Mutating a nanobody against PqqD

Target, coenzyme PQQ synthesis protein D (PqqD) from Synechococcales: MSFQRLMTSSTKRFKQHHHAVCTELDGEVALFQSKTCDYLVLNETGSAIWKVLKAQPTLPEICKHLQDEYEVAPDECKLSVEAWLEAALEKNVIVVVDD

Starting binder, a 124-residue nanobody: QVQLVESGGGLVQAGGSLRLSCAASRRTLSFDSMAWFRQAPGKEREFVAKISIFRGTTTYGDSVKGRFTISRDKGKNTVYLQMDSLKPEDTAVYYCAADDFGLSRNPRDRYDYWGQGTQVTVSS

The predicted pose of the binder on its target:
Amino acid sequence: MSFQRLMTSSTKRFKQHHHAVCTELDGEVALFQSKTCDYLVLNETGSAIWKVLKAQPTLPEICKHLQDEYEVAPDECKLSVEAWLEAALEKNVIVVVDD
Amino acid sequence: QVQLVESGGGLVQAGGSLRLSCAASRRTLSFDSMAWFRQAPGKEREFVAKISIFRGTTTYGDSVKGRFTISRDKGKNTVYLQMDSLKPEDTAVYYCAADDFGLSRNPRDRYDYWGQGTQVTVSS
């Protein structure tokens, strides 16, 4: 299954990787994967997504949270969250919650 | 590749107005925020204005507060800078900048994308 098909599945859930160490500075988050030494710098919206992952949401649930809290168009939100999830998976700071 | 293109610069007399525009080349890209910066000869680049996509909020540099207004077209990656009550001190190259949604693509720079700039000259 391609990454894009994985990202558009409404049943897949995502969670923070337990080896991802986070540091907050002025409302922004930097993530460090302690096993691979990869890192990501999150801006304001990326930090908001990171916090929502504590609830192990699906892609639609992430988008709903962002649209409820912020001024963002649905199609822009979906595209942006998909790109964020792809990058975070590539850096091993999040994982898919599989059955 | 994303390209930001500024327009609307030019020569104007003190007390006049100009409106700058900045358009992104890609139709589907979402930004976290878009901003204007300026740089006068021999000076460091100065923050002018920022609009946050998610909060819908605007922030201004102290030197332009009350005179400049940043706005955007909802659903488009186009930002505007309305400049009123212009002063000779506003003479500079004005740059459009944008962050991607979610992640910094270039952690060494504050903004991921920059335009080439447009000259604004305010005569006495």

The site combined target helices, including Glu44, Thr45, Ser80 and Trp84, with a strand at Leu40 to Leu42 and loops bearing Asn43 and Tyr70 to Val72. All three binder CDRs touched it. Numbering is sequential along each chain rather than by an antibody scheme. All structures and binding effects here were computed, not measured. Each round was compared with the template, the best design up to that point.

Round 1 changed binder Leu29 to Asn in CDR1 and Leu103 to Phe in CDR3. Leu29 had no stable contact, while Leu103 lay against target Leu40, Trp84 and Ala87. The pair greatly strengthened the predicted interaction and became the template. Asn29 rested on target Ser80, and Phe103 on Leu42, Trp84, Ala87 and Ala88. The ring plausibly filled this hydrophobic patch better, though the round did not separate the two mutations.

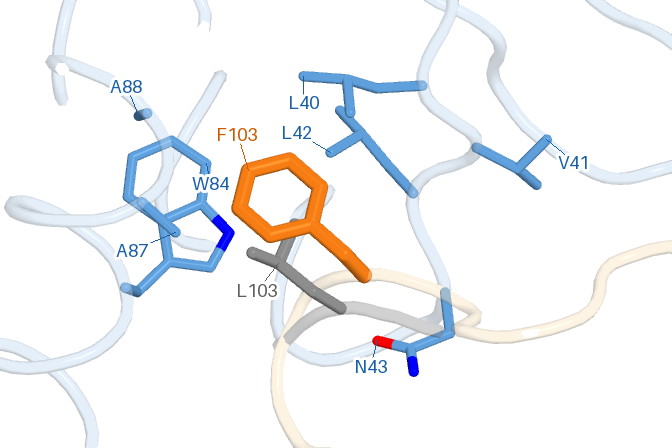
Leu103 to Phe near target Leu42, Trp84 and Ala87, with the old side chain gray, the new one orange and target residues blue. Throughout, dashed lines are the polar contacts of just the one model drawn; the text goes by what most predictions agree on, which may be fewer bonds.

Round 2 changed binder Thr28 to Lys in CDR1, where threonine grazed target Leu79. The modelled hold was neither tighter nor looser, and the template stayed. Lysine also only brushed Leu79, suggesting a peripheral position.

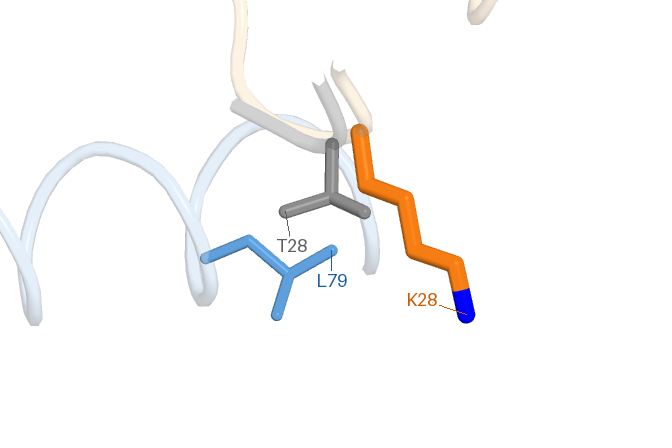
Thr28 to Lys beside target Leu79.

Round 3 changed binder Thr28 to His and Gly102 to Asn. Thr28 skimmed target Leu79, while the backbone of Gly102, in CDR3, hydrogen-bonded to target Asn43 and Thr45. The pair appeared to compromise predicted binding severely and was dropped. The binder could not be placed reliably, so contacts offered no explanation.

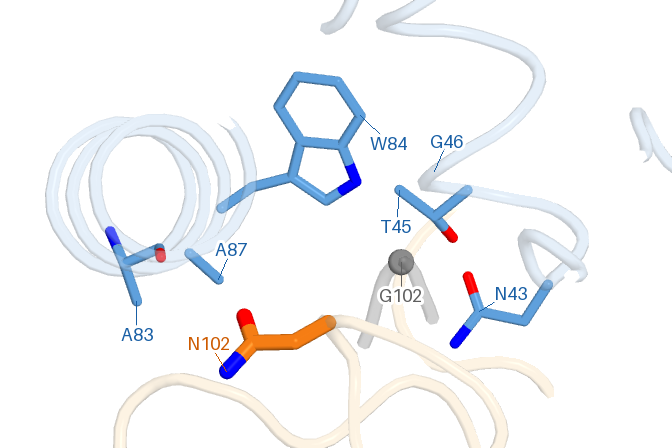
Gly102 to Asn near target Asn43, Thr45 and Trp84.

Round 4 changed binder Ser30 to Asp in CDR1 and Ser104 to Gly in CDR3. Ser30 hydrogen-bonded to target Glu76 and Ser80; Ser104 lay against target Val41 and paired with its backbone. The variant showed much reduced computed binding and was discarded. Asp30 made no lasting contact, and Gly104 kept only the backbone bond. Repulsion from Glu76 and a more flexible CDR3 were both possible causes.

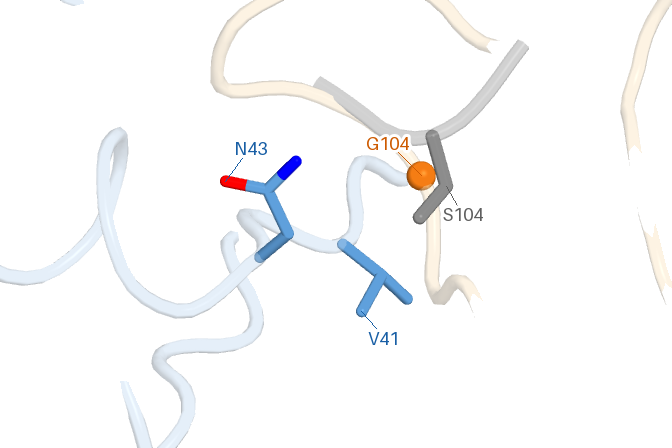
Ser104 to Gly near target Val41 and Asn43.

Round 5 changed binder Phe54 to Trp in CDR2. The phenyl ring sat against target Thr45, Tyr70, Val72 and Cys77, and the backbone bonded to Glu71. The variant was expected to gain affinity and became the template. Tryptophan added target Leu66 and Ser80, probably filling the pocket more completely, although the Glu71 bond was absent. Binder Arg27 and Arg55 gained salt bridges to target Glu76 and Glu69, respectively.

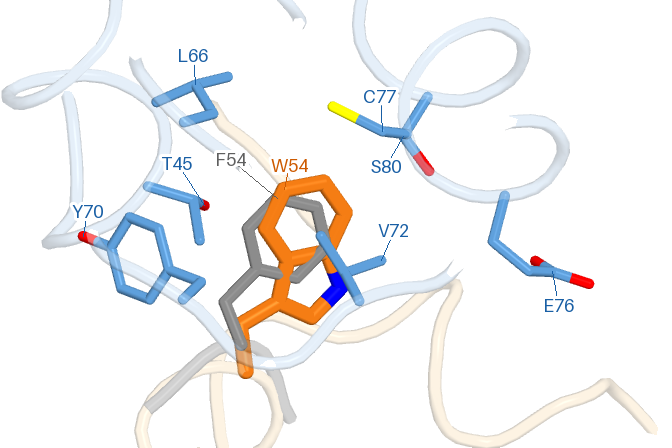
Phe54 to Trp among target Thr45, Leu66, Tyr70, Val72 and Cys77.

Round 6 changed binder Arg55 to Ser in CDR2 and Arg110 to Tyr in CDR3. Arg55 formed salt bridges with target Glu44 and Glu69 and leaned on Tyr70; Arg110 hardly reached target Glu28. The variant behaved in the model as the template's equal and was not kept. Ser55 hydrogen-bonded to Glu44 and still touched Tyr70, while Tyr110 found no partner. The salt bridges seemed dispensable, perhaps because water competes for exposed charges.

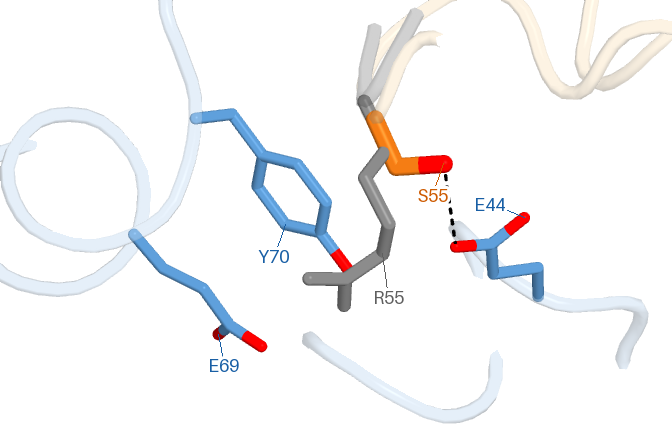
Arg55 to Ser near target Glu44, Glu69 and Tyr70.

Round 7 changed binder Arg27 to Val in CDR1 and Arg55 to Asp. Arg27 paired with target Glu76, and Arg55 with Glu44 and Glu69. The mutations left the predicted interaction about the same, and the template stood. Val27 lost contact, and Asp55 kept target Tyr70 while bringing like charge near Glu44. Renewed bonds from binder Ser30 to target Glu76 and Ser80 may have compensated.

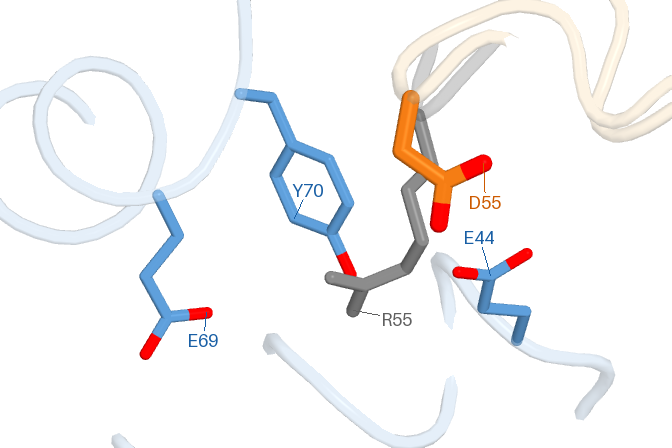
Arg55 to Asp near target Glu44, Glu69 and Tyr70.

Round 8 changed binder Trp54 to Thr and Arg55 to Leu. Trp54 occupied the pocket by target Leu66 and Val72, and Arg55 bridged Glu44 and Glu69. The modelled hold was far looser, and the pair was dropped. The binder shifted, with Thr54 touching only target Thr45 and Ser80, and Leu55 against Glu44, Thr45 and Tyr70. Since position 55 had tolerated other residues, the missing ring was the likelier cause.

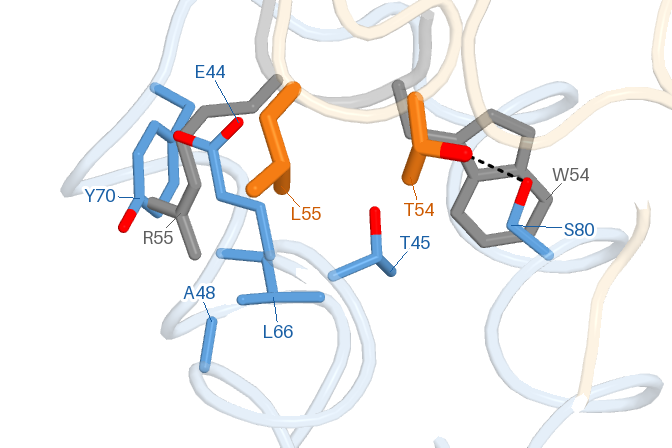
Trp54 to Thr and Arg55 to Leu near target Glu44, Thr45 and Tyr70, with the old binder laid onto the new pose.

Round 9 changed binder Gly102 to Pro and Ser104 to Asp. Their backbones bonded to target Asn43 and Thr45, and to Val41, respectively. The pair appeared to damage predicted binding badly and was set aside. Asp104 kept its backbone bond, but Pro102 lost its bonds and met target Trp84 and Ala87 instead. Proline has no amide hydrogen to donate, and its ring may also have crowded the site.

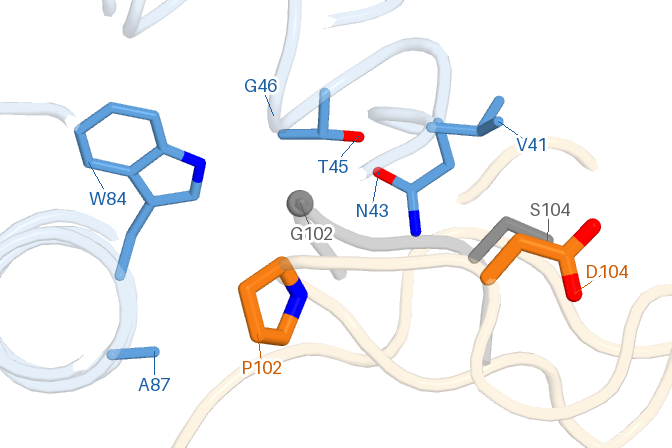
Gly102 to Pro and Ser104 to Asp near target Val41, Asn43, Trp84 and Ala87.

Round 10 changed binder Gly102 to Ala alone, at the backbone contact with target Asn43 and Thr45. The variant showed sharply reduced computed binding and was not kept. Alanine lost those hydrogen bonds and only grazed target Asn43 and Trp84. Even a methyl group apparently prevented the close approach that glycine allowed.

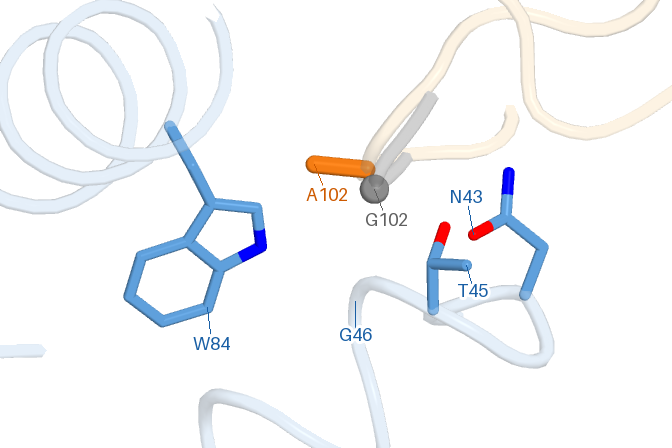
Gly102 to Ala near target Asn43, Thr45 and Trp84.

Round 11 changed binder Asp32 to Asn in CDR1 and Ser52 to Arg in CDR2. Asp32 touched target Asn43 and hydrogen-bonded to Thr45 and the Glu44 backbone, close to that glutamate's charge; Ser52 scarcely reached Glu44. The variant was predicted to gain affinity and became the template. Asn32 kept the Asn43 and Thr45 contacts, and Arg52 formed a salt bridge with Glu44. Relieved repulsion and the new charge pair could each have helped.

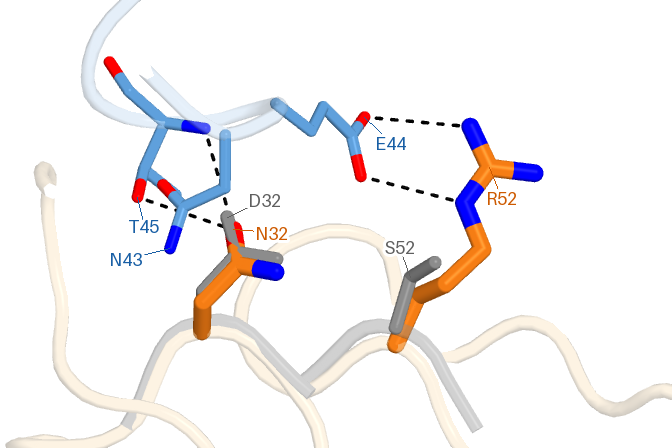
Asp32 to Asn and Ser52 to Arg near target Asn43, Glu44 and Thr45.

Round 12 changed binder Asn32 to Ser and Phe103 to Tyr. Asn32 engaged target Asn43 and Thr45, while Phe103 covered Leu40, Leu42, Trp84, Ala87 and Ala88. The variant behaved as a much poorer binder in the model and was discarded. Ser32 kept only a bond to Thr45, and Tyr103 lost Trp84 and Ala88. The hydroxyl may have suited this nonpolar patch poorly, but either mutation could have been responsible.

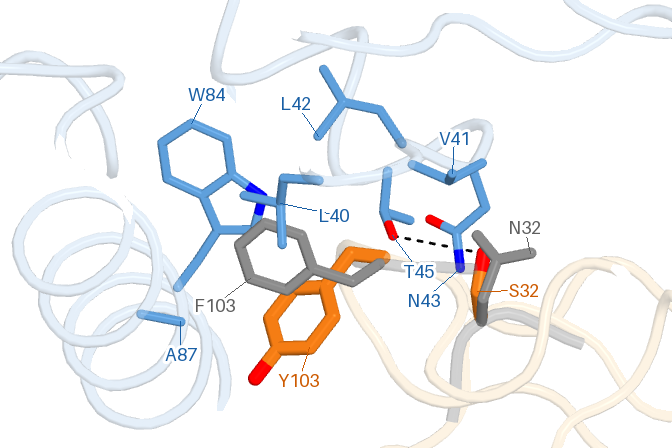
Phe103 to Tyr and Asn32 to Ser near target Leu42, Asn43, Thr45 and Trp84.

Round 13 changed binder Arg55 to Lys, where arginine engaged target Glu44, Glu69 and Tyr70. The mutation left the predicted interaction essentially unchanged, so the template stayed. Lysine lost both salt bridges but bonded to the Glu69 backbone and rested on Tyr70, again suggesting a tolerant position.

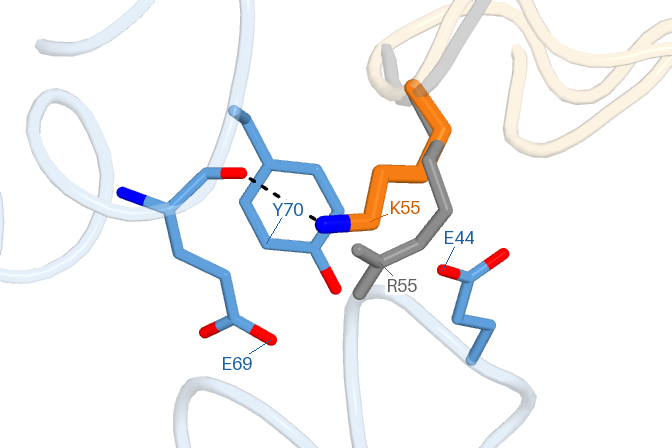
Arg55 to Lys near target Glu44, Glu69 and Tyr70.

Round 14 changed binder Asp100 to Tyr and Arg110 to Tyr, both in CDR3. The Asp100 backbone bonded to target Asn43, and Arg110 now formed a salt bridge with target Glu28. The modelled hold was looser, and the pair was dropped. Tyr100 kept the backbone bond, Tyr110 touched nothing consistently, and salt bridges to target Glu28, Glu69 and Glu76 vanished. Tyr110 had been tolerated in round 6, before the Glu28 bridge formed, so the cause remained uncertain.

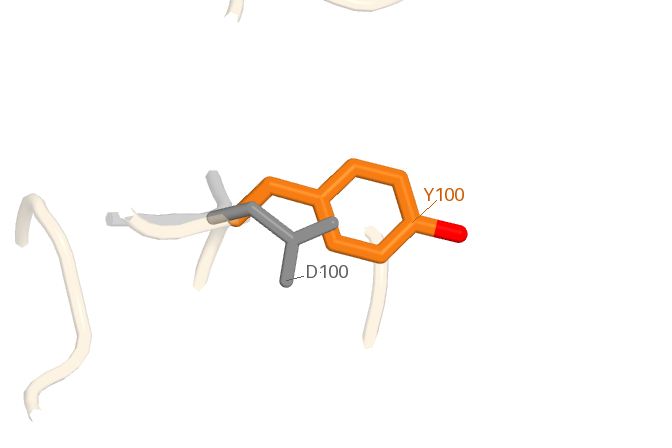
Asp100 to Tyr, with no target residue close enough to be drawn.

Round 15 changed binder Gly102 to Asn alone, replacing the backbone partner of target Asn43 and Thr45. This appeared to compromise predicted binding heavily and was not carried forward. Asparagine bonded to the target Trp84 backbone instead, and binder Ser104 no longer rested on target Val41. As with alanine and proline, a side chain seemed to displace the loop.

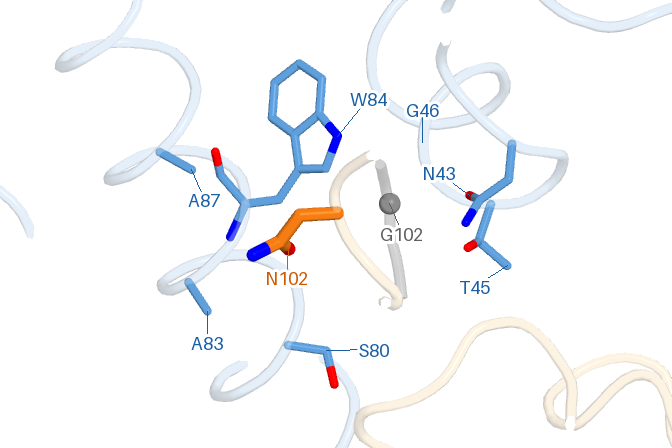
Gly102 to Asn near target Asn43, Thr45 and Trp84.

Round 16 changed binder Phe103 to Leu, at the patch spanning target Leu40, Leu42, Trp84, Ala87 and Ala88. The variant showed greatly reduced computed binding, and the template stood. Leucine lost that packing and made only a backbone bond to target Asn43, while binder Phe101 lost target Trp84. This reversal suggested that the ring had contributed substantially in round 1.

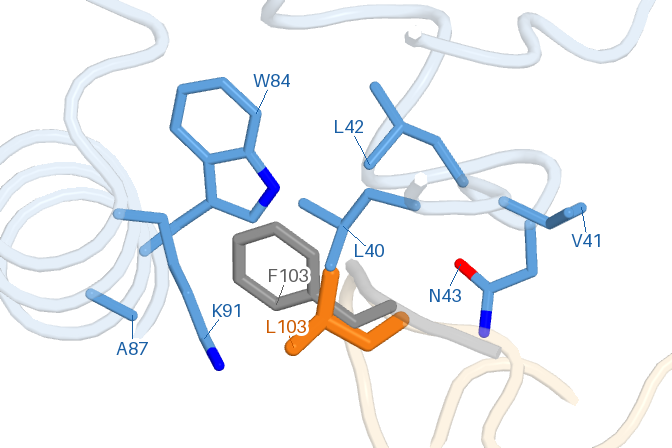
Phe103 to Leu near target Leu40, Leu42, Trp84 and Ala87.

Round 17 changed binder Trp54 to Phe. Tryptophan touched target Thr45, Leu66, Tyr70, Val72, Cys77 and Ser80, with a backbone bond to Glu71. The variant was expected to lose much affinity and was not kept. Phenylalanine preserved the bond but lost Leu66, Cys77 and Ser80, probably underfilling the pocket.

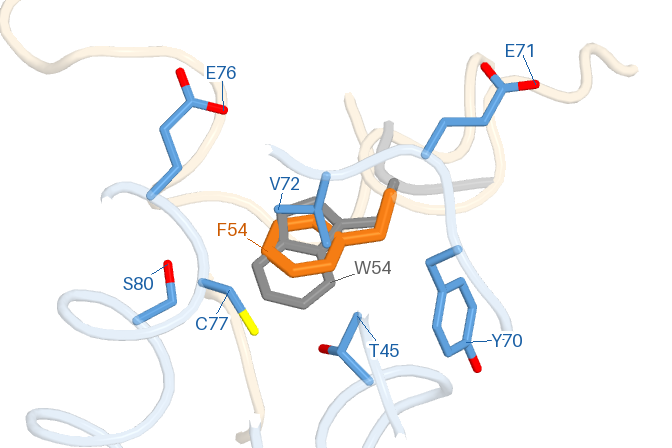
Trp54 to Phe among target Thr45, Tyr70, Val72, Cys77 and Ser80.

The best design came from round 11 and carried Leu29 to Asn, Asp32 to Asn, Ser52 to Arg, Phe54 to Trp and Leu103 to Phe. It had a confidently modelled interface and far better predicted binding than the start.

Final sequence: QVQLVESGGGLVQAGGSLRLSCAASRRTNSFNSMAWFRQAPGKEREFVAKIRIWRGTTTYGDSVKGRFTISRDKGKNTVYLQMDSLKPEDTAVYYCAADDFGFSRNPRDRYDYWGQGTQVTVSS

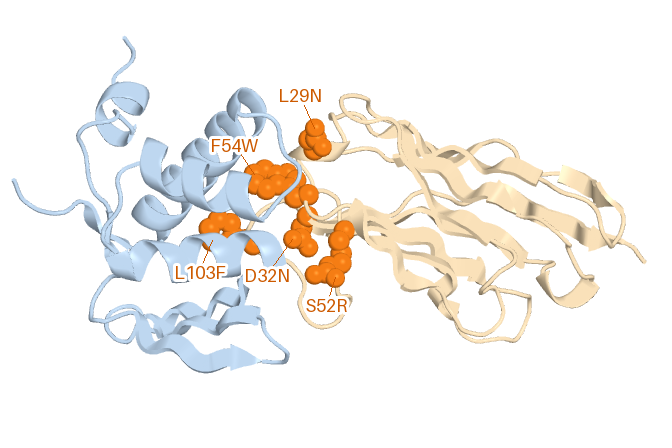
The whole final complex, with the target pale blue, the binder pale orange and side chains that differ from the start as orange spheres.

The predictions favored three binder anchors: tryptophan at 54 in the pocket by target Leu66, Tyr70 and Val72, phenylalanine at 103 against target Leu42 and Trp84, and glycine at 102 with its backbone bonded to target Asn43 and Thr45. Binder Phe101 and Ser104 supported this arrangement, though neither was mutated alone. Near target Glu44, the models preferred neutral Asn32 together with positive Arg52, while binder position 55 accepted varied polar residues. They disfavored any tested side chain at 102 and smaller residues at 54 or 103 and, less certainly because these came in pairs, Tyr103 and an acid at 30 beside target Glu76.